Nanobody mutations against archaeal ribosomal protein uL13

The target is large ribosomal subunit protein uL13, from Archaea: MEKIYVDADMAIVGRLGTFVAKQLLRGSEVVVINSEKAIISGNSKMVVDNIRTLRQKGGSSQKGPKFPKLTDRLLKRMIRGMLPWDRAKGRDAFKRLRCFEGNPLTEEEQKKVKKLEMKVPAKYTTLKKVIELI

The starting nanobody, numbered sequentially along its chain: QVQLQESGGGLVQPGGSLTLSCAASGYTFGGGPMGWFRQAPGKENEGVAAIATVFGITTYADSVKGRFTISRDNAKDTVYLRMNSLKPEDTAIYYCASNMFLDLDPEDAAYWGQGTQVTVSS

The two are predicted to dock like this:
């Protein structure tokens, strides 16, 4: 089982989450750092409003976990939404995911960190900002 | 066992609009992203749009950004593709897919609908 370290700083959540989900499904353990610095395209009002709107459409307002207060938990839940959670393979993959705020890694682990190359959008909102405004 | 049924295709003039629907059965909130692909005659299968189950994170192909909107009704297990400003190059069979990824790779989707034809012509 390979262990993969990924830096979420300025990483677009959709693209980051796809990479992480695919590595998890291949059997890898994945550690994500700097979760607070992951980004969603768009200005903060638009991003927050969209998240609020989609949270309201569930049909069962009292069931399920409340909105995460920490960015690592928020990112982890977003990645859960990119896994086939209705199958054991997806649930087992999710158990191999750990997200952190900031960088808790040792010097040796830091040498293994991958930074995904992606074009930064002109307008973006960090997960830190989402938590502050939501 | 996920089953997907598309509807809403048809013939439309350039500049027109259509909304496609995909009703899923056997799918749960934990099934992973759902989305739309299309295949024009003589072309390879192309990702159009996808939406994640948690917080509705979306992705779109560059060719449709600003014109198409994907949305999801979790209570009905239904995904919609609202297509505005349609062009002749949007003519294709549109397929709903589930248990897919937001990078729009058709090889990674687990379940597919039978397709609905969209034709955009003068």
């Amino acid at each position: 089982m390979e262990k993969i370290y990924v830096d979420a700083d300025m990483a677009i959540v959709g693209r980051l989450g796809t990479f992480v989900a695919k590595q998890l499904l291949r059997g890898s353990e994945v550690v994500v750092i700097n979760s607070e610095k992951a980004i969603i395209s768009g200005n903060s009002k638009m991003v927050v409003d969209n998240i609020r709107t989609l949270r309201q459409k569930g049909g069962s307002s009292q069931k399920g976990p409340k909105f995460p207060k920490l960015t690592d938990r928020l990112l982890k839940r977003m990645i859960r939404g990119m896994l086939p959670w209705d199958r054991a393979k997806g649930r087992d993959a999710f158990k191999r995911l750990r997200c952190f705020e900031g960088n808790p890694l040792t010097e040796e682990e830091q040498k293994k960190v991958k930074k995904l190359e992606m074009k930064v959008p002109a307008k973006y909102t960090t997960l830190k900002k989402v938590i502050e405004l939501i | 066992q996920v089953q997907l049924q598309e509807s809403g295709g048809g013939l439309v003039q350039p500049g027109g609009s259509l909304t496609l629907s995909c009703a899923a059965s056997g799918y749960t909130f934990g099934g992973g992203p759902m989305g739309w692909f299309r295949q024009a005659p003589g072309k390879e299968n192309e990702g159009v749009a996808a939406i994640a189950t948690v917080f509705g994170i979306t992705t779109y192909a560059d060719s449709v950004k600003g014109r198409f909107t994907i949305s999801r009704d979790n209570a009905k297990d239904t995904v919609y593709l609202r297509m505005n400003s349609l062009k002749p190059e949007d003519t294709a069979i549109y397929y709903c897919a589930s248990n897919m990824f937001l990078d729009l790779d058709p090889e990674d989707a687990a379940y597919w609908g039978q397709g609905t034809q969209v034709t955009v012509s003068s």

All structures and binding outcomes here are computed predictions, not measurements.

Candidate 1. Phe101Leu and Asp108Ile both alter the nanobody's CDR3. Phe101 lies against a target helix at Thr18, Ala21, Lys22 and Leu25, and Asp108 forms a salt bridge with that same Lys22. The thing to know about this pair is that it greatly weakens the predicted interaction. No reliable bound arrangement emerges. Shrinking the aromatic side chain and removing the charge are both plausible causes.

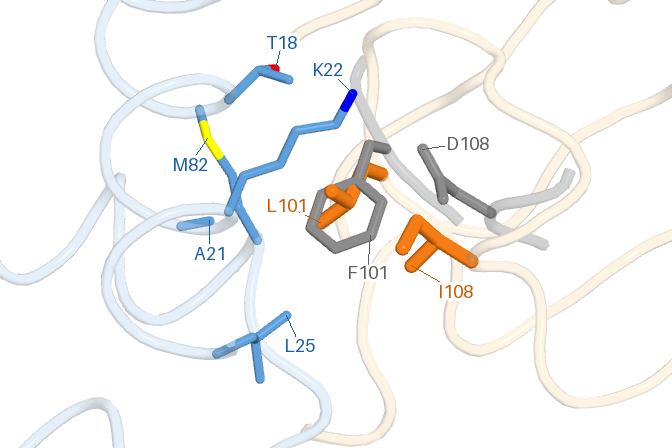
Phe101Leu and Asp108Ile beside target Thr18, Ala21, Lys22 and Leu25, with old side chains gray, new ones orange and target residues blue. Each close-up shows one of several predicted models, with close polar atoms joined by dashes; the text goes by what most predictions agree on, which may be fewer bonds.

Candidate 2. Pro33Leu replaces a CDR1 proline resting on target Met82, and Tyr111Phe removes the hydroxyl from a CDR3 residue that hydrogen-bonds to target Arg87. The variant's modelled grip loosens sharply. Its placement on the target is uncertain, and the loss could reflect either the missing hydrogen bond or a loop no longer stiffened by proline.

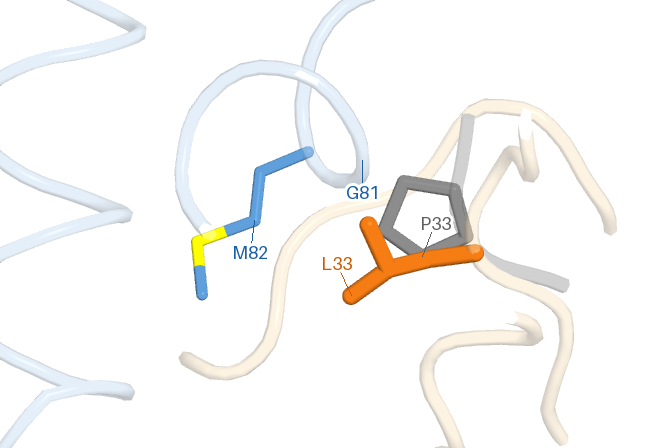
Pro33Leu with target Gly81 and Met82.

Candidate 3. Gly30Gln adds a side chain in CDR1, where the backbone hydrogen-bonds to that of target Trp85 and Asp86. Phe101Trp enlarges the ring on the target's Thr18 to Leu25 helix. Judged against the parent sequence, the pair confers much poorer predicted binding. The complex cannot be modelled with confidence. Added bulk may be hard to accommodate at either site.

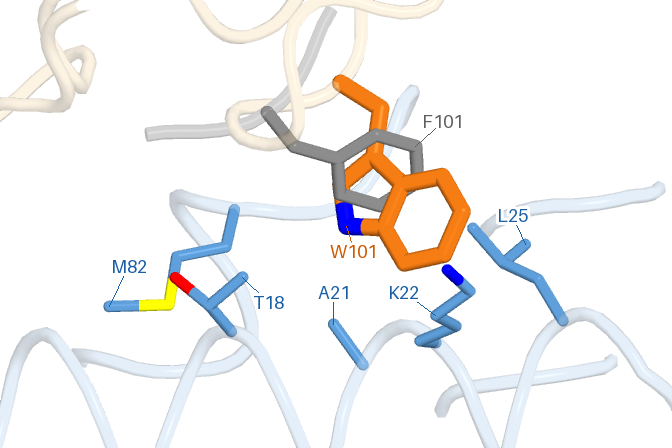
Phe101Trp with target Thr18, Ala21, Lys22, Leu25 and Met82.

Candidate 4. Val54Ile lengthens a CDR2 side chain touching target Arg77 and Gly81, while Ala110Glu places an acid at a CDR3 position with no stable contact. Predicted binding to the target shows a large gain over the parent sequence. Ile54 now also reaches Arg80, Glu110 forms a salt bridge with target Arg87, and the binder's Ile57 picks up target Met82. Broader packing and charge pairing may both contribute. Both mutations are carried forward.

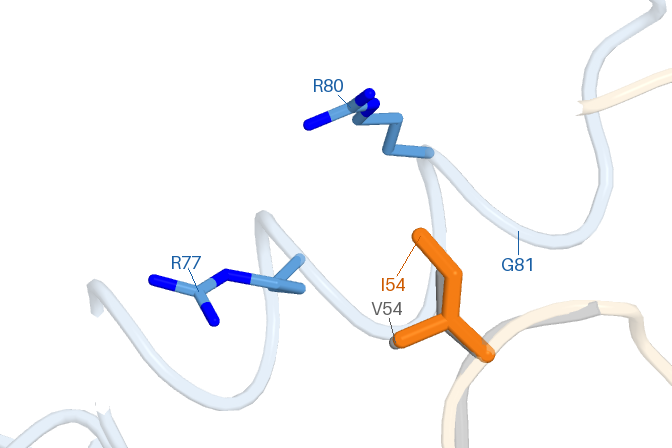
Val54Ile with target Arg77, Arg80 and Gly81.

Candidate 5. Pro33Glu puts a charge where proline meets target Met82. Phe55Ile removes a CDR2 ring nestled among target Ile51, Phe67, Leu74, Arg77 and Met78. Together they severely weaken the computed interaction, and no trustworthy complex results. Glutamate is a poor chemical match for methionine, and isoleucine may underfill the ring's largely hydrophobic site, but the effects cannot be separated.

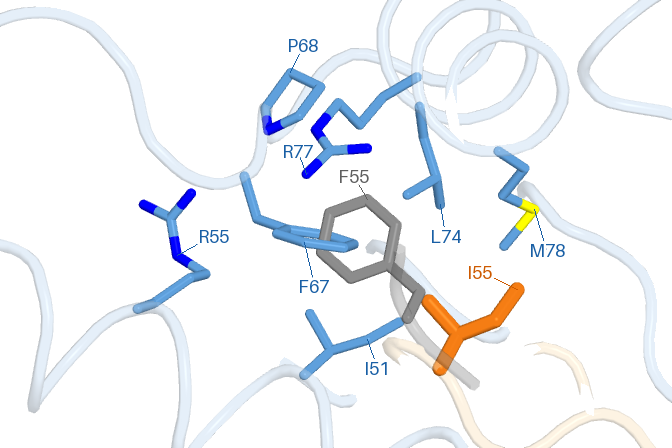
Phe55Ile among target Ile51, Phe67, Leu74, Arg77 and Met78.

Candidate 6. Asp105Arg reverses the charge of a CDR3 residue that has no persistent contact with the target. The variant's predicted grip tightens. Arg105 sits near the similarly charged target Lys22, and the binder's Tyr111 loses its hydrogen bond to target Arg87. Neither change looks favorable, so the contacts do not explain the gain. This candidate becomes the parent sequence.

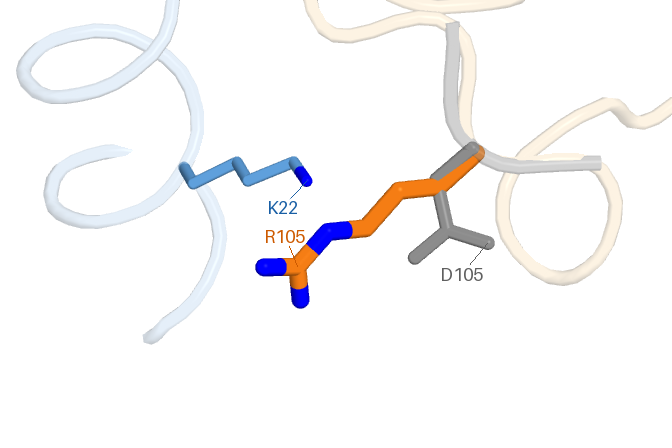
Asp105Arg with target Lys22.

Candidate 7. Phe101Gly strips away the side chain covering target Thr18, Ala21, Lys22 and Leu25. Compared with the parent sequence, it confers greatly diminished binding in the prediction, with no dependable placement on the target. As the only mutation, it points to Phe101 as an anchor, probably because the ring buries the helix's nonpolar surface. Glycine may also make CDR3 too flexible.

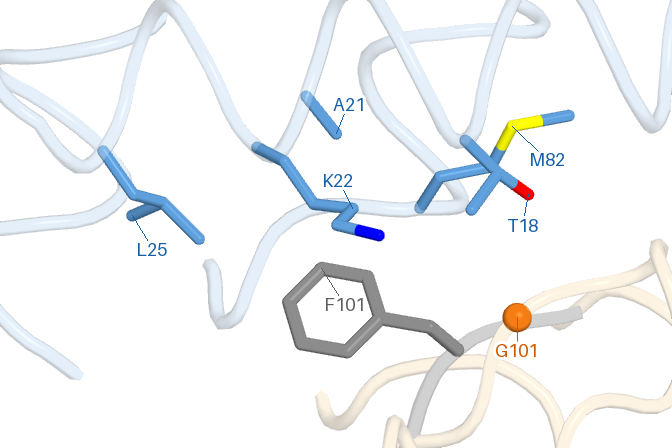
Phe101Gly with target Thr18, Ala21, Lys22, Leu25 and Met82.

Candidate 8. Thr53Ser removes a methyl from a CDR2 residue hydrogen-bonded to the backbone of target Gly81. Tyr111Trp enlarges a ring that now only grazes target Arg87. The result for computed binding is a gain over the parent sequence. Ser53 preserves the bonding to Gly81, and Trp111 just brushes target Asp86. Elsewhere, binder Phe29 settles on target Trp85, Ile57 reaches target Val13, and Leu102 gains a backbone hydrogen bond to target Thr18, while Gly30 loses its bond to Trp85. The benefit may come from a subtle reseating of the loops, and neither mutation can be singled out. Both are kept.

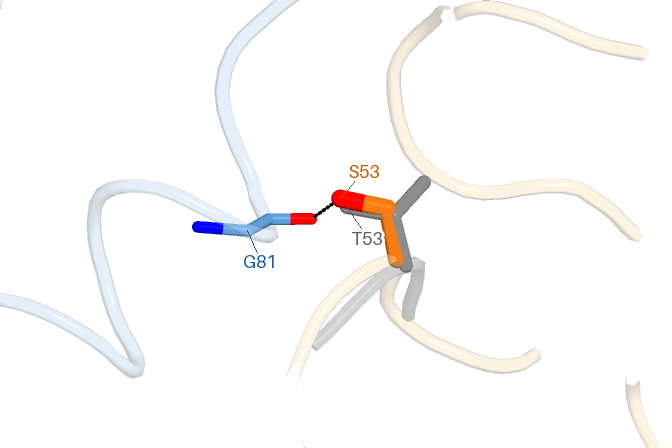
Thr53Ser with target Gly81.

Candidate 9. Gly30Gln alters the glycine whose backbone bonds to target Asp86. Asn99Gln lengthens a CDR3 residue that rests on target Pro84 and hydrogen-bonds to Asp86. The pair's effect is to weaken the predicted interaction. Gln30 lies against target Trp85 and bonds to its backbone instead, while Gln99 only skims Asp86 and Arg87. Binder Gly32 gains a backbone bond to target Leu83, but Tyr27 and Phe29 lose their hold on Asp86 and Trp85. The original, shorter residues seem to fit this target loop better.

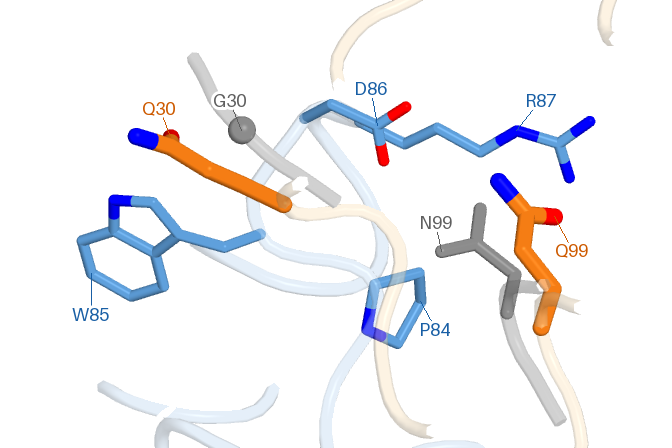
Gly30Gln and Asn99Gln with target Pro84, Trp85, Asp86 and Arg87.

Candidate 10. Gly31Trp introduces a large ring where CDR1 lightly touches target Leu83, Trp85 and Asp86. The modelled grip loosens. Trp31 makes only glancing contact with Leu83 and Trp85, and binder Ile57 loses target Val13. The ring finds little to pack against, and giving up glycine may restrict the loop's shape.

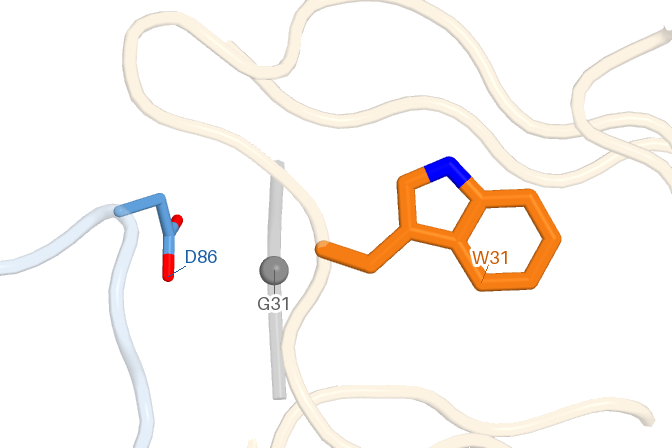
Gly31Trp with target Asp86.

Candidate 11. Leu102Ala shortens a CDR3 side chain that contacts target Gly14 and Met82, at a position whose backbone bonds to target Thr18. Against the parent sequence, it confers far weaker predicted binding. The backbone bond survives, but the packing disappears, and binder Ile57 loses target Val13 and Met78. Leucine probably fills a hydrophobic gap and helps seat CDR2 as well.

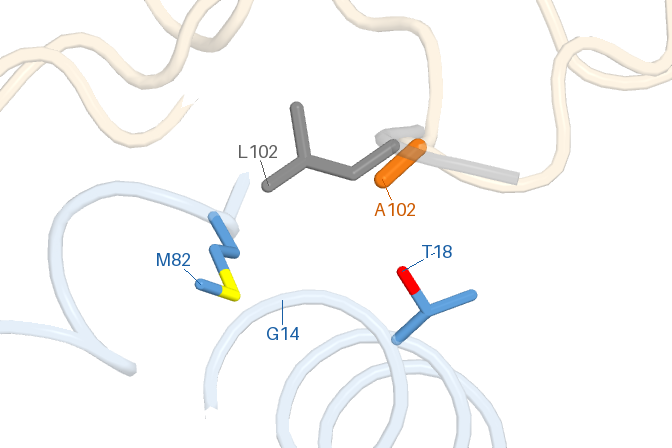
Leu102Ala with target Gly14, Thr18 and Met82.

Candidate 12. Phe29Tyr adds a hydroxyl to a CDR1 ring lying on target Trp85 and Arg91. Glu110Arg reverses the charge that pairs with target Arg87. Computed binding shows a heavy loss relative to the parent sequence. Tyr29 has no lasting contact, and Arg110 faces Arg87's positive charge. Binder Gly30 regains its backbone bond to Trp85, but Tyr27 and Asn99 let go of target Asp86. Repulsion and the displaced ring could each be responsible.

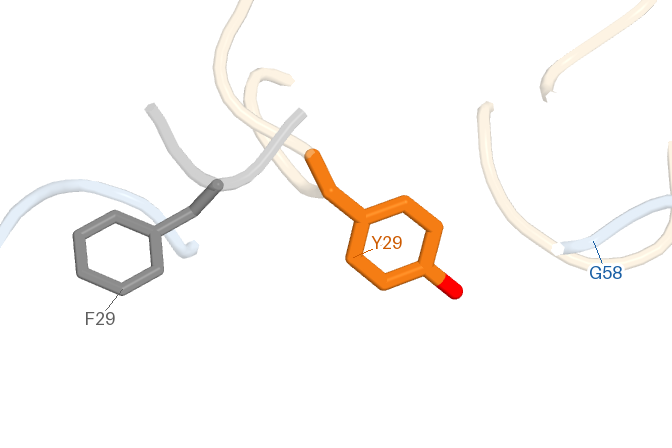
Phe29Tyr with target Gly58, the parent binder superposed on the candidate's pose.

Candidate 13. Glu110Ala restores the starting residue in place of the acid paired with target Arg87. What matters about this reversion is that it weakens the predicted interaction. Ala110 makes no stable contact, binder Ile57 loses target Val13, and Leu102 loses its bond to target Thr18. This isolates a contribution from Glu110, most likely through its salt bridge, though it leaves the share of Ile54 in candidate 4 unknown.

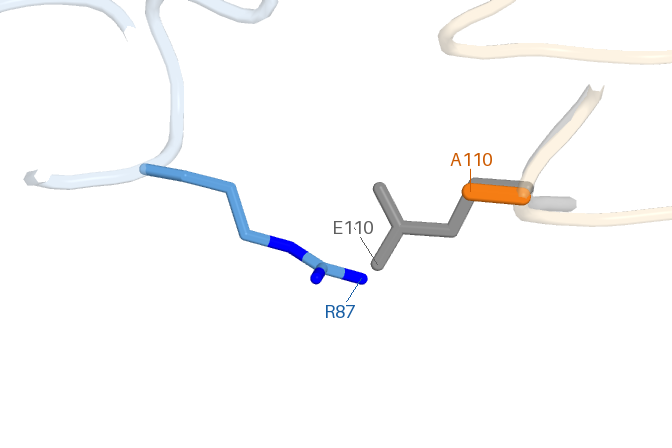
Glu110Ala with target Arg87.

Candidate 14. Tyr27His puts a smaller ring at a CDR1 position that leans on target Asp86. The predicted grip neither tightens nor loosens appreciably. His27 is only just in contact with Asp86, and binder Leu102 loses its backbone bond to target Thr18. Neither interaction appears essential. The parent sequence keeps Tyr27.

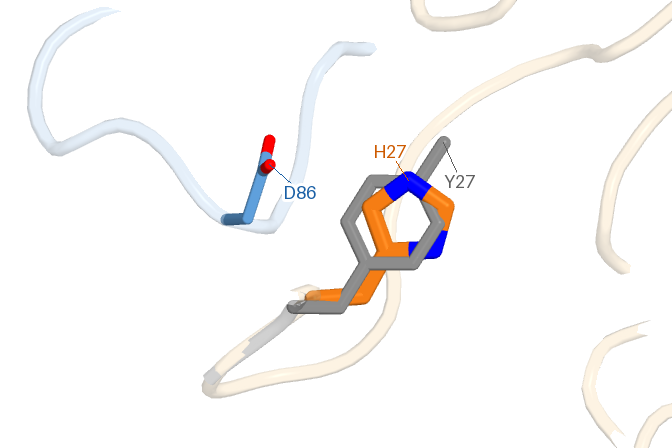
Tyr27His with target Asp86.

Candidate 15. Gly30Ala adds a methyl to the residue bonded to the backbone of target Asp86. Ile57Gln makes polar a CDR2 side chain that sits among target Val13, Ile40, Met78 and Met82. Judged against the parent sequence, the pair confers diminished modelled binding. Ala30 shifts its bond to target Trp85 and lies against it, as Gln30 does in candidate 9. Gln57 loses Ile40 but keeps its other partners, and Leu102's bond to target Thr18 goes. Either the CDR1 shift or an amide in hydrophobic surroundings could account for the loss.

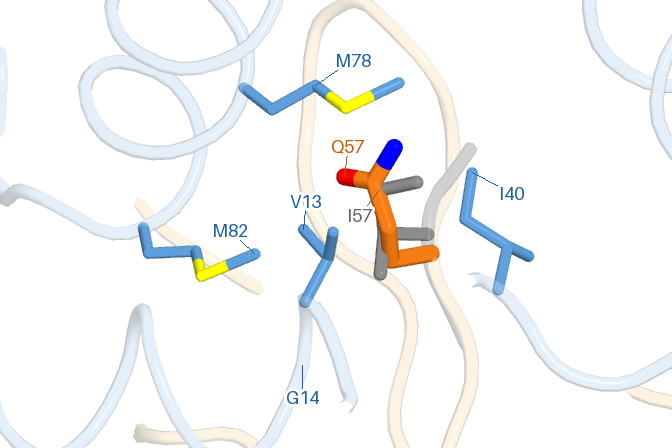
Ile57Gln with target Val13, Gly14, Ile40, Met78 and Met82.

Candidate 16. Leu102Phe enlarges the residue touching target Gly14, Thr18 and Met82, and Asp108Trp replaces an acid paired with target Lys22. For predicted binding, the result is a large loss relative to the parent sequence. Phe102 retains only Met82, Trp108 finds no regular partner, and binder Asp103 comes away from Thr18. Binder Thr28 and Phe29 gain backbone bonds to target Asp86, while Asn99 switches from Asp86 to target Trp85. Crowding at 102 and the missing salt bridge may both unsettle the fit.

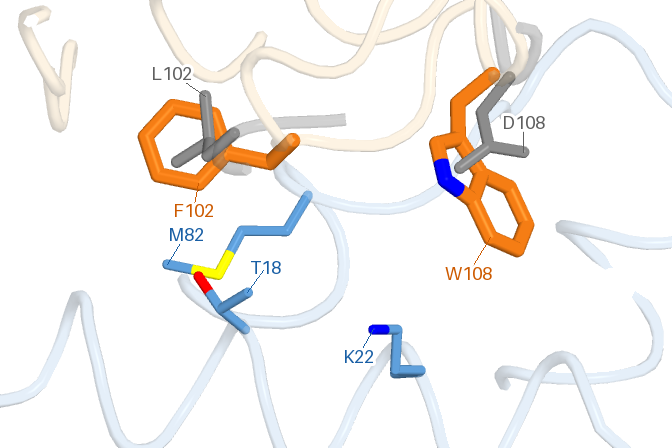
Leu102Phe and Asp108Trp with target Thr18, Lys22 and Met82, the parent binder superposed on the candidate's pose.

Candidate 17. Gly32Asn adds an amide where CDR1 skims target Gly81 and Leu83 through Asp86. Ile54Val shortens the side chain on target Arg77, Arg80 and Gly81. These mutations markedly weaken the computed interaction. Asn32 hydrogen-bonds to Asp86, and Val54 no longer reaches Arg80. Binder Gly31 and Ala52 gain contacts, but Phe29 leaves target Trp85, and Asn99 leaves target Pro84 and Asp86. Asn32 may displace Asn99, although the reduced packing at 54 could matter too.

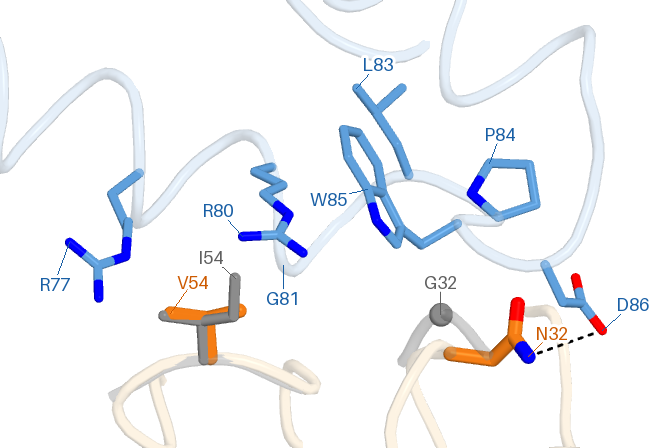
Gly32Asn and Ile54Val with target Arg77, Arg80, Gly81 and Leu83 through Asp86.

Candidate 18. Gly31Ser adds a hydroxyl at the glycine brushing target Leu83, Trp85 and Asp86. Ser53Asn enlarges the residue bonded to target Gly81. The variant's predicted grip loosens greatly. Ser31 touches and hydrogen-bonds to Asp86, while Asn53 keeps the backbone pairing with Gly81 but trades the side-chain bond for packing. Again Phe29 and Asn99 lose their hold on target Pro84 to Asp86. A new bond to Asp86 seems not to repay what is disturbed, though either mutation could be the cause.

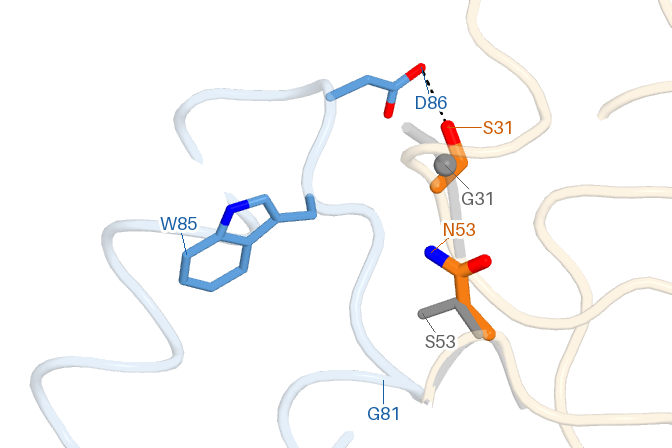
Gly31Ser and Ser53Asn with target Gly81, Trp85 and Asp86.

The best design overall is candidate 8, carrying Thr53Ser, Val54Ile, Asp105Arg, Ala110Glu and Tyr111Trp. Its interface is modelled with confidence, and its predicted binding is far better than that of the starting nanobody.

Its sequence: QVQLQESGGGLVQPGGSLTLSCAASGYTFGGGPMGWFRQAPGKENEGVAAIASIFGITTYADSVKGRFTISRDNAKDTVYLRMNSLKPEDTAIYYCASNMFLDLRPEDAEWWGQGTQVTVSS

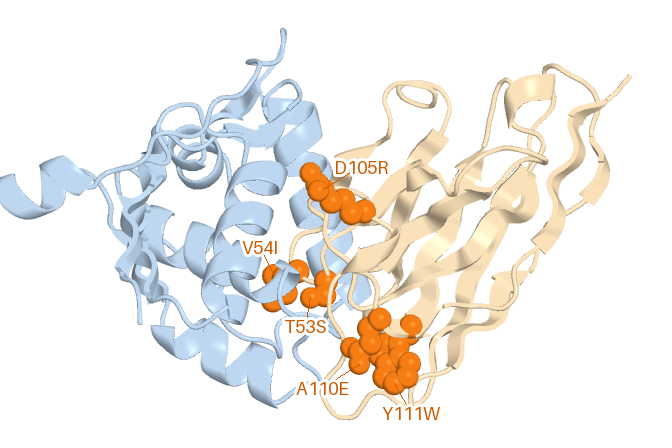
The whole final complex, with the target pale blue, the nanobody pale orange and side chains that differ from the start as orange spheres.

The predictions favor a binder that covers the target's nonpolar surfaces with closely fitted side chains. The clearest evidence is for Phe101 on the target's Thr18 to Leu25 helix and Leu102 against target Gly14 and Met82, since cutting back either one alone is very costly. In CDR2, the favored set is an aromatic Phe55 among target Phe67, Leu74 and Met78, with aliphatic Ile54 along target Arg77 to Gly81 and Ile57 on target Val13, Ile40, Met78 and Met82. Binder Pro33 on Met82 and Phe29 on target Trp85 add to this packing. Support for these latter positions comes only from paired mutations.

Among polar contacts, the predictions favor an acid at 110 opposite target Arg87, a small hydroxyl at 53 for the backbone of target Gly81, and Asn99 for target Asp86. Binder Asp103 and Asp108 pair with target Lys22, though neither is tested alone. Arg105 is favored for reasons the contacts do not reveal, and position 27 accepts histidine about as well as tyrosine.

The predictions argue against shrinking the hydrophobic anchors, assuming a larger ring will fit better, or removing the acid facing Arg87. They also favor leaving the binder's Gly30, Gly31 and Gly32 alone: every candidate that adds a side chain there fares worse, even when it makes a new hydrogen bond, although only Gly31Trp is tested by itself.